# Designing a minibinder for an exposed strand of a VOC family protein

An exposed β-strand offers backbone hydrogen bonds to any partner that can line up beside it. On this target, a VOC family protein from Spirabiliibacterium, the strand lies among lysines, aspartates and scattered nonpolar side chains, so a binder must pair with it while accommodating both charges and making up for the water it displaces.

Target sequence: MTQPHFLQAQLPTLAEQLAGFEQQISALAQEIGLTLSNYEIDHIALRVNTPERGQAWLAVLQDNGEVISSNIINGRPIYLIKLREPLHLFAQSIAVVELPMPKKPYPIEGWEHIEVVLPTRAGETPSQWCARVIEQFDLKAKTALCLKIDAPKGAGEGLDNTTIAITKLDNSKNKCCIKLHSHSIIEVIDSESEFS

Starting minibinder, 78 residues: QSAGYVIYLYSVKAPYLDEFIRVVRRALPDYEIEKEPDPALDGGNYIITVIMPEDDEDKQEEYEELAEKFEERVRRRR

Structure prediction before any mutation:
């Protein structure tokens, strides 16, 4: 008999959310015309509202994986944990979980977004990548979406980590998001190490 | 320290454009707002661009909520 995934045993509230999260993300992906099976989903992200719960979740994730990054971003640590037992969602194995420590409360705790790798083409600038992705999926023409584009920060970063975050404006209290970016999180971490 | 920016894109139907711009300018008076017609044929839509510093997370969330509430209001008028 197969052992249950550690999430089901040790973080059952998060395990219970996975099916609903998968349904919501799949519906958003369908609306934007993104066929998830064509792309790598390199990590999945959580939101937590209190430092105490954040530390409790981190402790379980660390017992079941390895912290591969703990950078301070906007005044709080953001942990990336590579799980020994990956999550299986979207017909993929997803091994990396993002856990930002809270800065302020979110409307809903739990699974919040996936990050999907859409690789750059040879010689493509970050602006050209953004324009191509927006055009490829006709994102400007799709009403009831909000796009958030993180522009490059400038010198000091190894790889350009420009992202397009896509959220549906539908009054959902469970505000799920798909983030598109040009480099996997592992490539970004390796790039930051090299330049640090 | 950070020189990063966040750029929001949101498509607004032409009849609601002036109302949306007015609401955004009242809530976010110090931020850049640009509008451009949707290039699609018979569009009747405008793409609204709002540019904010990356580290101003409170204002980012305020804009996101404003856009969500505006979209809901538009749906209810149908």
């Amino acid at each position: 008999m197969t052992q249950p995934h550690f999430l089901q045993a040790q973080l059952p509230t998060l395990a219970e959310q996975l099916a609903g999260f998968e349904q919501q993300i799949s519906a958003l992906a369908q609306e934007i015309g993104l066929t998830l099976s064509n792309y790598e989903i390199d990590h999945i992200a959580l939101r937590v509202n209190t430092p105490e719960r954040g530390q409790a979740w981190l402790a379980v994730l660390q017992d079941n994986g390895e912290v591969i990054s703990s950078n301070i971003i906007n005044g709080r640590p953001i942990y990336l944990i590579k799980l020994r037992e990956p999550l299986h969602l979207f017909a993929q194995s997803i091994a990396v979980v993002e856990l930002p420590m809270p800065k302020k409360p979110y409307p809903i705790e739990g699974w919040e977004h996936i990050e999907v790798v859409l690789p750059t083409r040879a010689g493509e600038t970050p602006s050209q990548w953004c324009a191509r992705v927006i055009e490829q999926f006709d994102l400007k023409a799709k009403t009831a979406l909000c796009l958030k584009i993180d522009a490059p920060k400038g010198a000091g970063e190894g790889l350009d980590n420009t992202t397009i975050a896509i959220t549906k404006l539908d009054n959902s209290k469970n505000k799920c998001c798909i983030k598109l970016h040009s480099h996997s999180i592992i490539e970004v971490i390796d790039s930051e190490s090299e330049f640090s | 320290q950070s020189a990063g920016y966040v750029i929001y894109l949101y498509s607004v139907k032409a009849p609601y454009l002036d109302e949306f711009i007015r609401v955004v300018r009242r809530a976010l008076p110090d931020y850049e707002i640009e509008k451009e017609p949707d290039p699609a044929l018979d569009g009747g839509n405008y793409i609204i661009t709002v540019i904010m510093p990356e580290d101003d997370e409170d204002k980012q969330e305020e804009y996101e909520e404003l856009a969500e509430k505006f979209e809901e209001r538009v749906r209810r008028r149908r």

All structures and outcomes here are computed predictions, and none has been tested by experiment.

In the starting model, binder strand 1 pairs with the backbone of target L147, I149 and A151. Binder helix 2 reaches from target N74, R76 and K104 to the loop around target L169, while strands 2 and 3 meet target K140. Each round makes one or more swaps in the parent sequence, the leading design at that point, and is compared with it.

## Helix 2 and the paired strand

Round 1 tests V6P+E71K+E72D, and predicted recognition of the target is far poorer. In the parent sequence, binder V6 rests on target K148, E71 lies against target A144 and L169, and E72 hydrogen-bonds to target N171. The variant cannot be placed reliably, so its contacts are unknown. Proline may distort the pairing strand, but its effect cannot be separated from the helix swaps. All three are dropped.

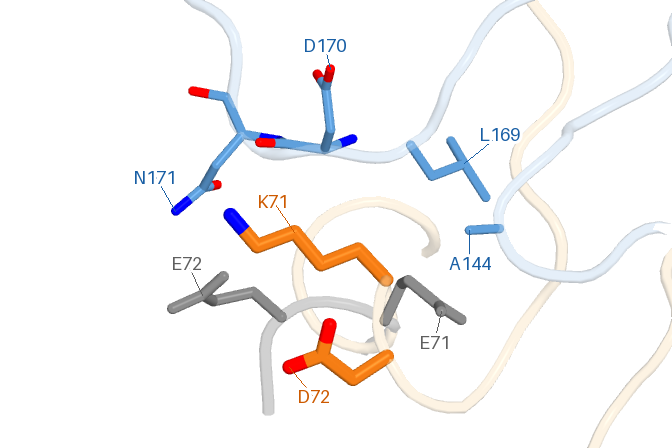
E71K+E72D is overlaid on the parent's pose, with old side chains in gray, new ones in orange and target A144, L169, D170 and N171 in blue. Each close-up shows one of several predicted models, with close polar atoms joined by dashes; the description keeps to bonds found in a majority of the models.

Following I51F+E54R+E68R in round 2, the target is expected to be bound better than by the parent sequence. Binder position 54 trades a salt bridge with target K153 for one with D150, plus a hydrogen bond to the target A151 backbone. Binder position 68 gives up its links to target N171 and K175 and settles on L169, although its positive charge now sits near K175. Neither I51 nor F51 steadily touches the target. Binder V6 gains contact with target D150, while binder Y5 and E72 lose their hydrogen bonds. The arginines are plausible contributors, though neither is tested alone. All three swaps carry forward.

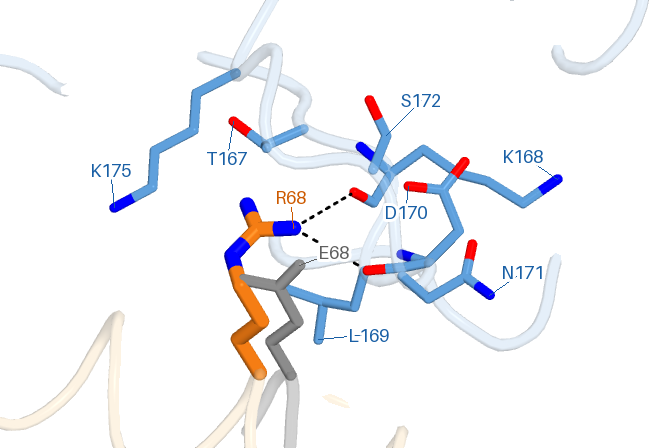
E68R is shown beside the target segment from T167 to S172 and target K175.

Round 3 sets I7Q+D55A+E71Y against the parent sequence, and the variant is predicted to bind tighter. Binder Y71 keeps the glutamate's contacts with target A144 and L169 and extends to T143 and D170. A broad ring with a polar tip plausibly suits this partly nonpolar patch. Binder Q7 retains the backbone bond to target I149, and position 55 has no steady contact before or after. Binder S11 and N45 also gain hydrogen bonds with target K140, while binder E64 loses its salt bridge to target K148. The swaps are kept together.

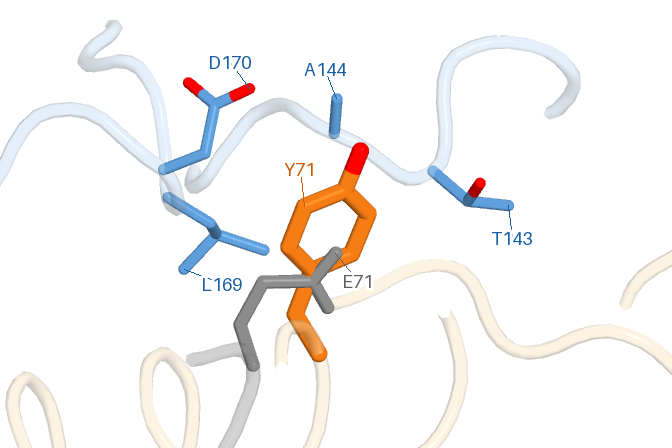
E71Y is shown with target T143, A144, L169 and D170.

Round 4 models Y71K alone, and it appears to impair binding severely. Of the patch that the tyrosine covers, lysine reaches only target L169, and the new links from binder S11 and N45 to target K140 disappear. This suggests that a slender, flexible chain cannot replace the ring's broad surface. Y71 stays.

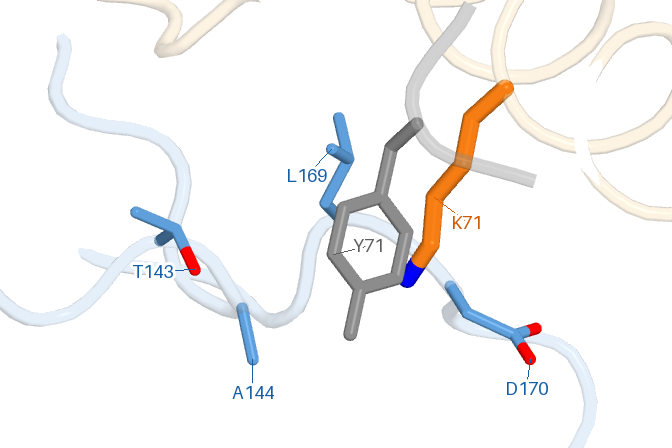
Y71K is shown among target T143, A144, L169 and D170.

In the V6L variant of round 5, predicted recognition is far poorer. Leucine touches the same target residues as valine, K148 and D150, so the local contacts do not explain the drop. Farther away, binder S11 and N45 lose contacts with target K140. One possibility is that β-branched valine, which favors strand geometry, holds the pairing better than either leucine or proline. V6 is retained.

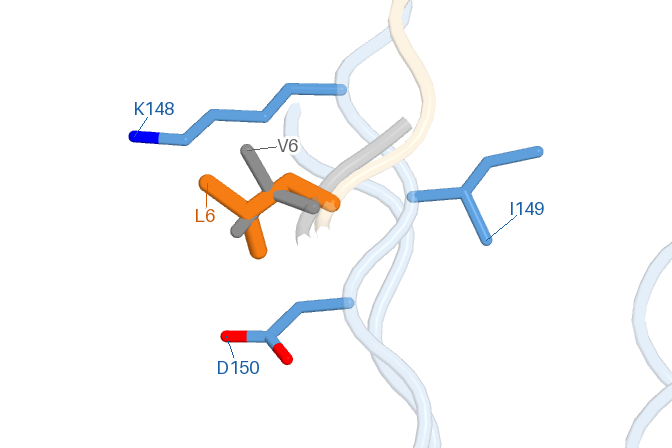
V6L is shown next to target K148, I149 and D150.

After Y10V in round 6, the model has the target bound better than by the parent sequence. Binder Y10 leans on target L169, whereas valine sits against C146 on the target strand. A compact, strand-favoring side chain may fit more easily here. Binder R54 and E57 gain contact with target D150 and N74, respectively. Links from binder S11 and N45 to target K140 are lost again, so their loss alone is unlikely to explain the previous two results. V10 joins the parent sequence.

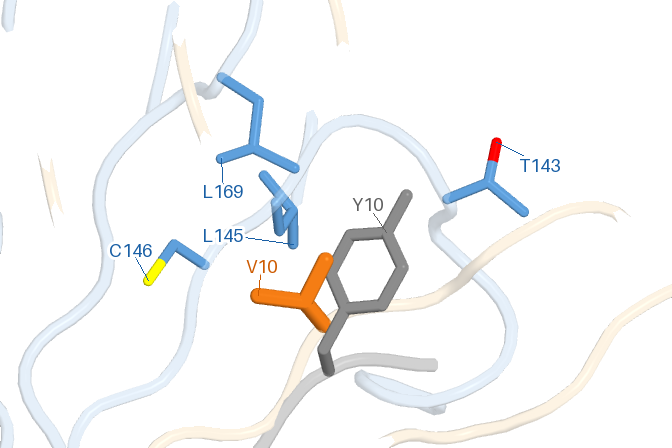
Y10V is shown with target T143, L145, C146 and L169.

## Around target D170 and K140

Round 7 compares E72F with the parent sequence, and the variant is computed to bind more weakly. Binder E72 only grazes target D170, while phenylalanine lies against it, and binder R68 gains hydrogen bonds to the target backbone at K168 and L169. These additions do not account for the decline, though covering a carboxylate with a nonpolar ring may cost it hydration. The swap is discarded.

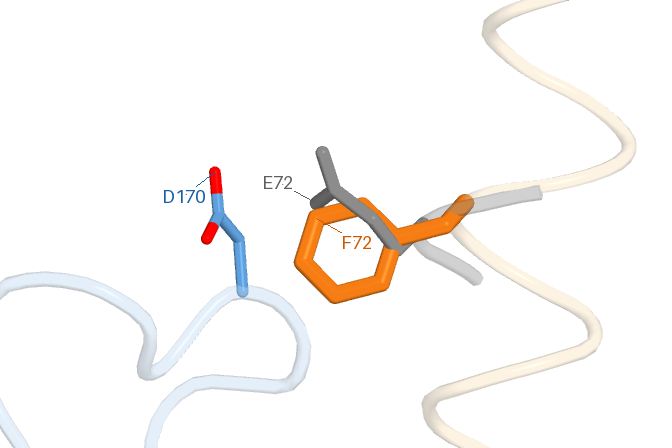
E72F is shown beside target D170.

The swap modeled in round 8 is D38N, and it appears to enhance binding. In this binder loop, aspartate only brushes target K140 and A141, whereas asparagine hydrogen-bonds to the K140 backbone. Its amide can donate a hydrogen bond to a carbonyl, which a carboxylate cannot, and this may seat the loop. Binder A40 and L41 now rest on target K140 and A141, and binder S11 bonds to the target T143 backbone. N38 carries forward.

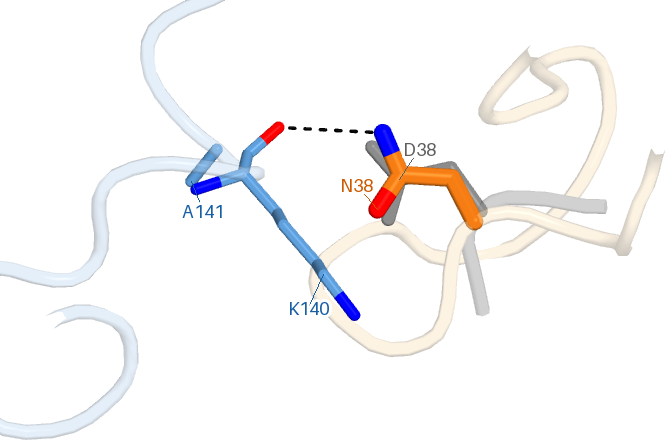
D38N is shown with target K140 and A141.

## The binder sheet and its flanks

With Q7E+A55M+R68Y in round 9, predicted recognition is essentially intact. Binder position 7 keeps its bond to target I149, as expected of a backbone interaction, and position 55 remains at the fringe of target N74. Binder Y68 retains the arginine's contact with target L169 but not N171, suggesting that positive charge is not essential there. The parent sequence is unchanged.

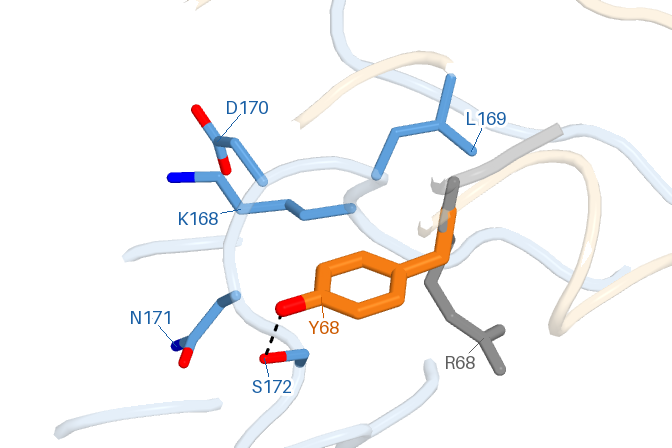
R68Y is shown along the target segment from K168 to S172.

Following Q1S+Y8I+F20Y in round 10, the target is expected to be bound about as well as before. Binder I8 keeps contact with target K148 but loses C146, and neither S1 nor Y20 steadily engages the target. Elsewhere, binder E64 gains a salt bridge with target K148, while binder E36 loses its own with target K140. Such gains and losses may cancel. The swaps are not adopted.

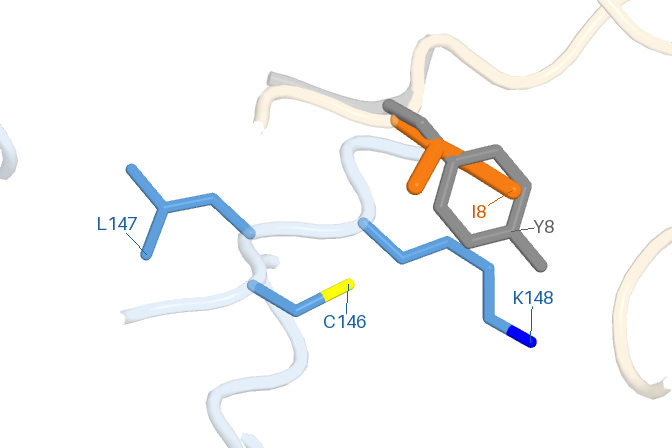
Y8I is shown against target C146, L147 and K148.

In round 11, I47L and the parent sequence are predicted to bind about the same. Either isomer on binder strand 3 lies against target K140, presumably using the lysine's hydrocarbon stem. The binder's E36 salt bridge, S11 hydrogen bond and P39 contact with target K140 drop out at no evident cost. I47 stays.

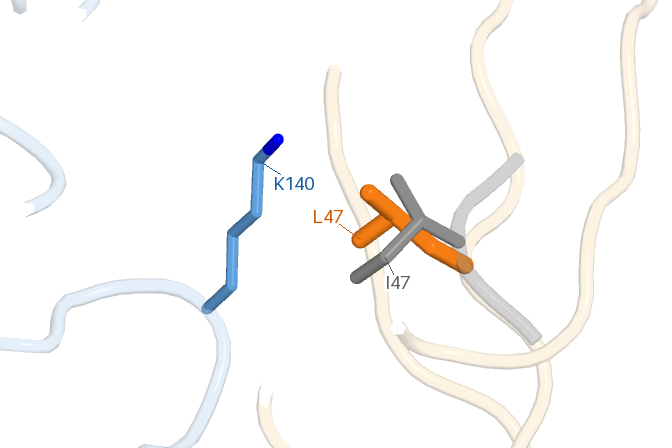
I47L is shown beside target K140.

Round 12 models E36Y+R54D+A67W, which appears to impair binding. Binder R54 touches target P152 and forms a salt bridge with D150, whereas aspartate puts a negative charge beside that carboxylate. Binder Y36 replaces a salt bridge to target K140 with a hydrogen bond. Binder W67 reaches target C146 and L169, where alanine makes little contact, but binder L9 and Y71 lose touch with target I149 and D170, respectively. Charge repulsion is a reasonable suspect, although it is not isolated. None of the swaps is kept.

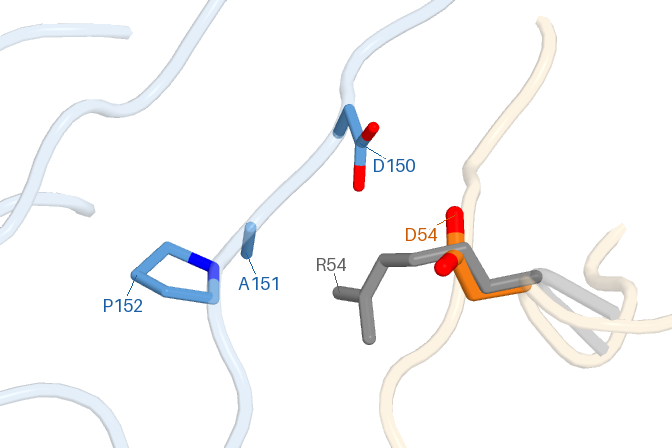
R54D is shown with target D150, A151 and P152.

## Near target T143 and K104

In the L41F variant of round 13, computed recognition is about unchanged. The binder's phenylalanine keeps leucine's contact with target A141 and adds T143, while binder V10 picks up target L169. This loop position seems to have room for a ring without benefiting from it. L41 remains.

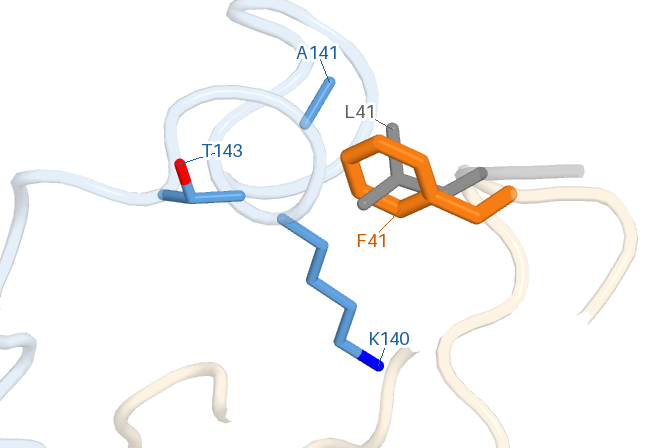
L41F is shown near target K140, A141 and T143.

After V10Y+S11I+R75Y in round 14, the target is predicted to be bound far worse than by the parent sequence. Binder I11 has no hydroxyl, loses the bond to the target T143 backbone and contacts K140 instead. Binder Y75 forfeits the salt bridge to target D170 and scarcely reaches T143. Binder Y10 touches target C146 and L169, but reverses a favorable swap. Any of these could contribute, and all are dropped.

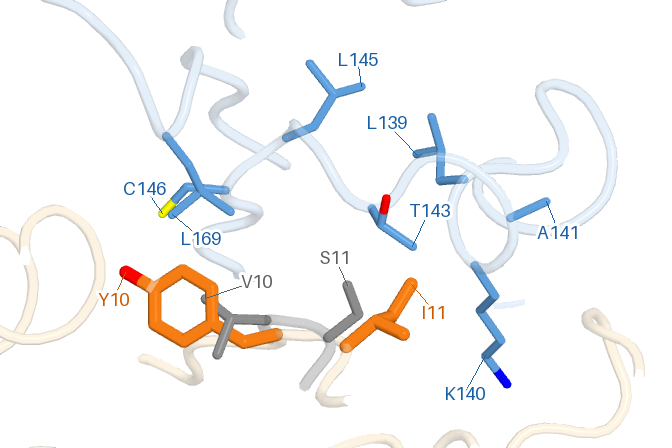
V10Y+S11I is shown with target residues including K140, T143, C146 and L169.

Round 15 sets V10W against the parent sequence, and the variant binds more weakly in the model. Tryptophan leaves target C146 for L169 and hydrogen-bonds to the target T143 backbone. Meanwhile binder Y8 loses target C146, and the binder's S11 hydrogen bond and E36 salt bridge disappear. As with tyrosine, a large ring seems to fit less well than valine, even when it makes contacts of its own. V10 stays.

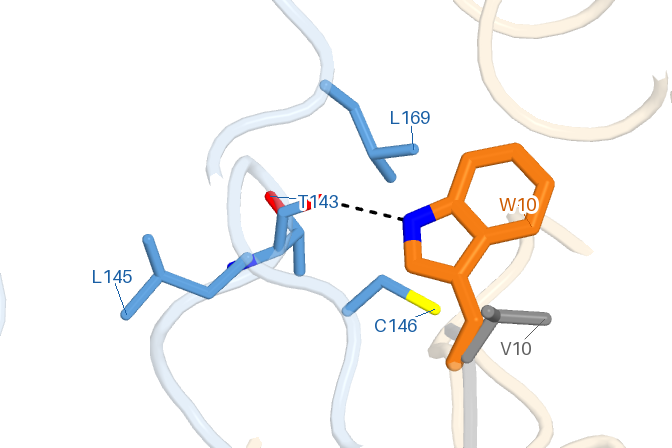
V10W is shown among target T143, L145, C146 and L169.

Round 16 models E61L, which appears to leave binding largely unaffected. This binder helix position exchanges a salt bridge with target K104 for contact with target Y106. Exposed ion pairs often contribute little net energy, so nonpolar contact may be a fair trade. The parent sequence keeps E61.

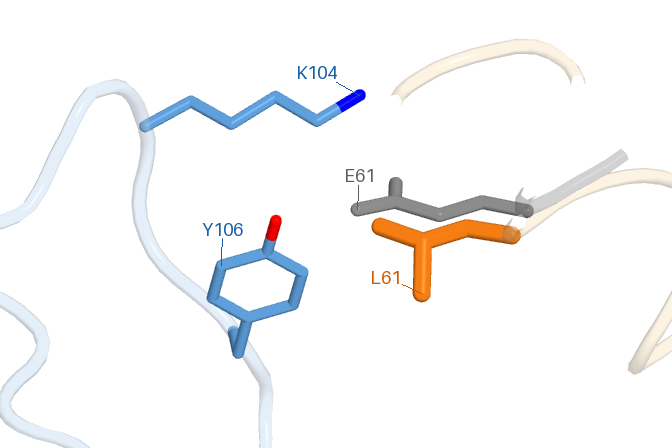
E61L is shown with target K104 and Y106.

In the Q7D+S11Y+N45R variant of round 17, predicted recognition is far poorer. Binder Y11 lies against target K140 and T143 without serine's hydrogen bond, and binder P39 loses target K140. Binder D7 keeps the backbone bond to target I149, and position 45 still only skims target T143. Bulk at binder position 11 would fit this result and round 14, but aspartate's low strand propensity could also matter. The swaps are discarded.

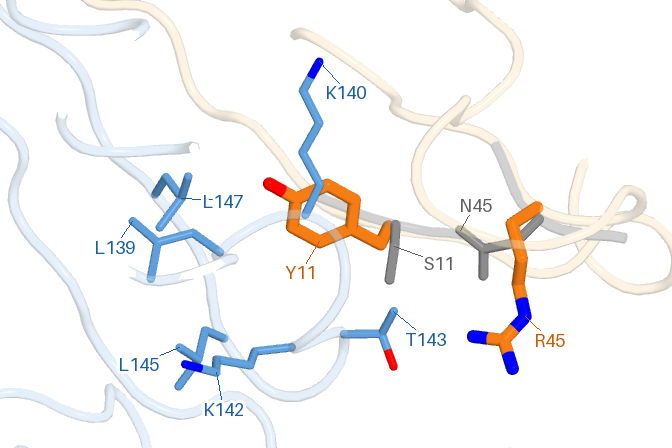
S11Y+N45R is shown with target residues including K140, K142, T143 and L145.

## The whole interface

The best design overall comes from round 8 and is predicted to bind far better than the start. It carries I7Q+Y10V+D38N+I51F+E54R+D55A+E68R+E71Y.

Final sequence: QSAGYVQYLVSVKAPYLDEFIRVVRRALPDYEIEKEPNPALDGGNYIITVFMPRADEDKQEEYEELARKFYERVRRRR

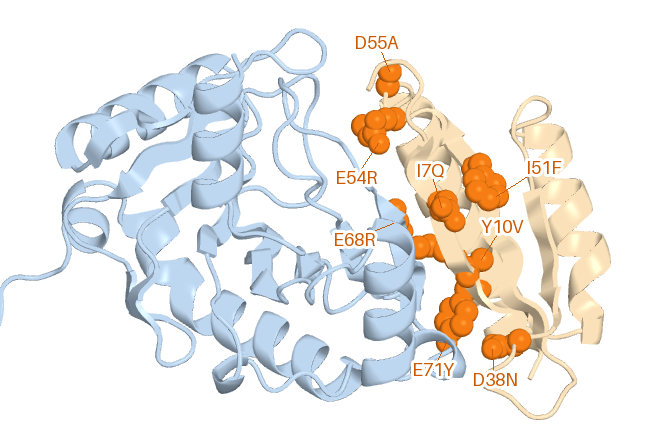
The final complex is shown with the target in pale blue, the binder in pale orange and side chains that differ from the start as orange spheres.

The predictions favor a binder strand whose positions 7 and 9 pair with the backbone of target I149 and L147, flanked by compact valines at 6 and 10. Single swaps also support tyrosine at binder position 71, spread over target A144, L169 and D170, and asparagine at 38, bonded to the target K140 backbone. With less certainty, since the evidence comes from combined swaps, they favor a small polar serine at binder position 11 and arginines at 54 and 75, facing target D150 and D170. Binder positions 41, 47, 61 and 68 tolerate the alternatives tried in otherwise neutral rounds.

The predictions disfavor leucine, and possibly proline, at binder position 6, large rings at 10, lysine at 71 and phenylalanine at 72. Bulk at binder position 11 and negative charge beside target D150 are probably also best avoided. Added contacts alone do not reliably improve predicted binding, and side chains matched to the local space and polarity appear to matter more.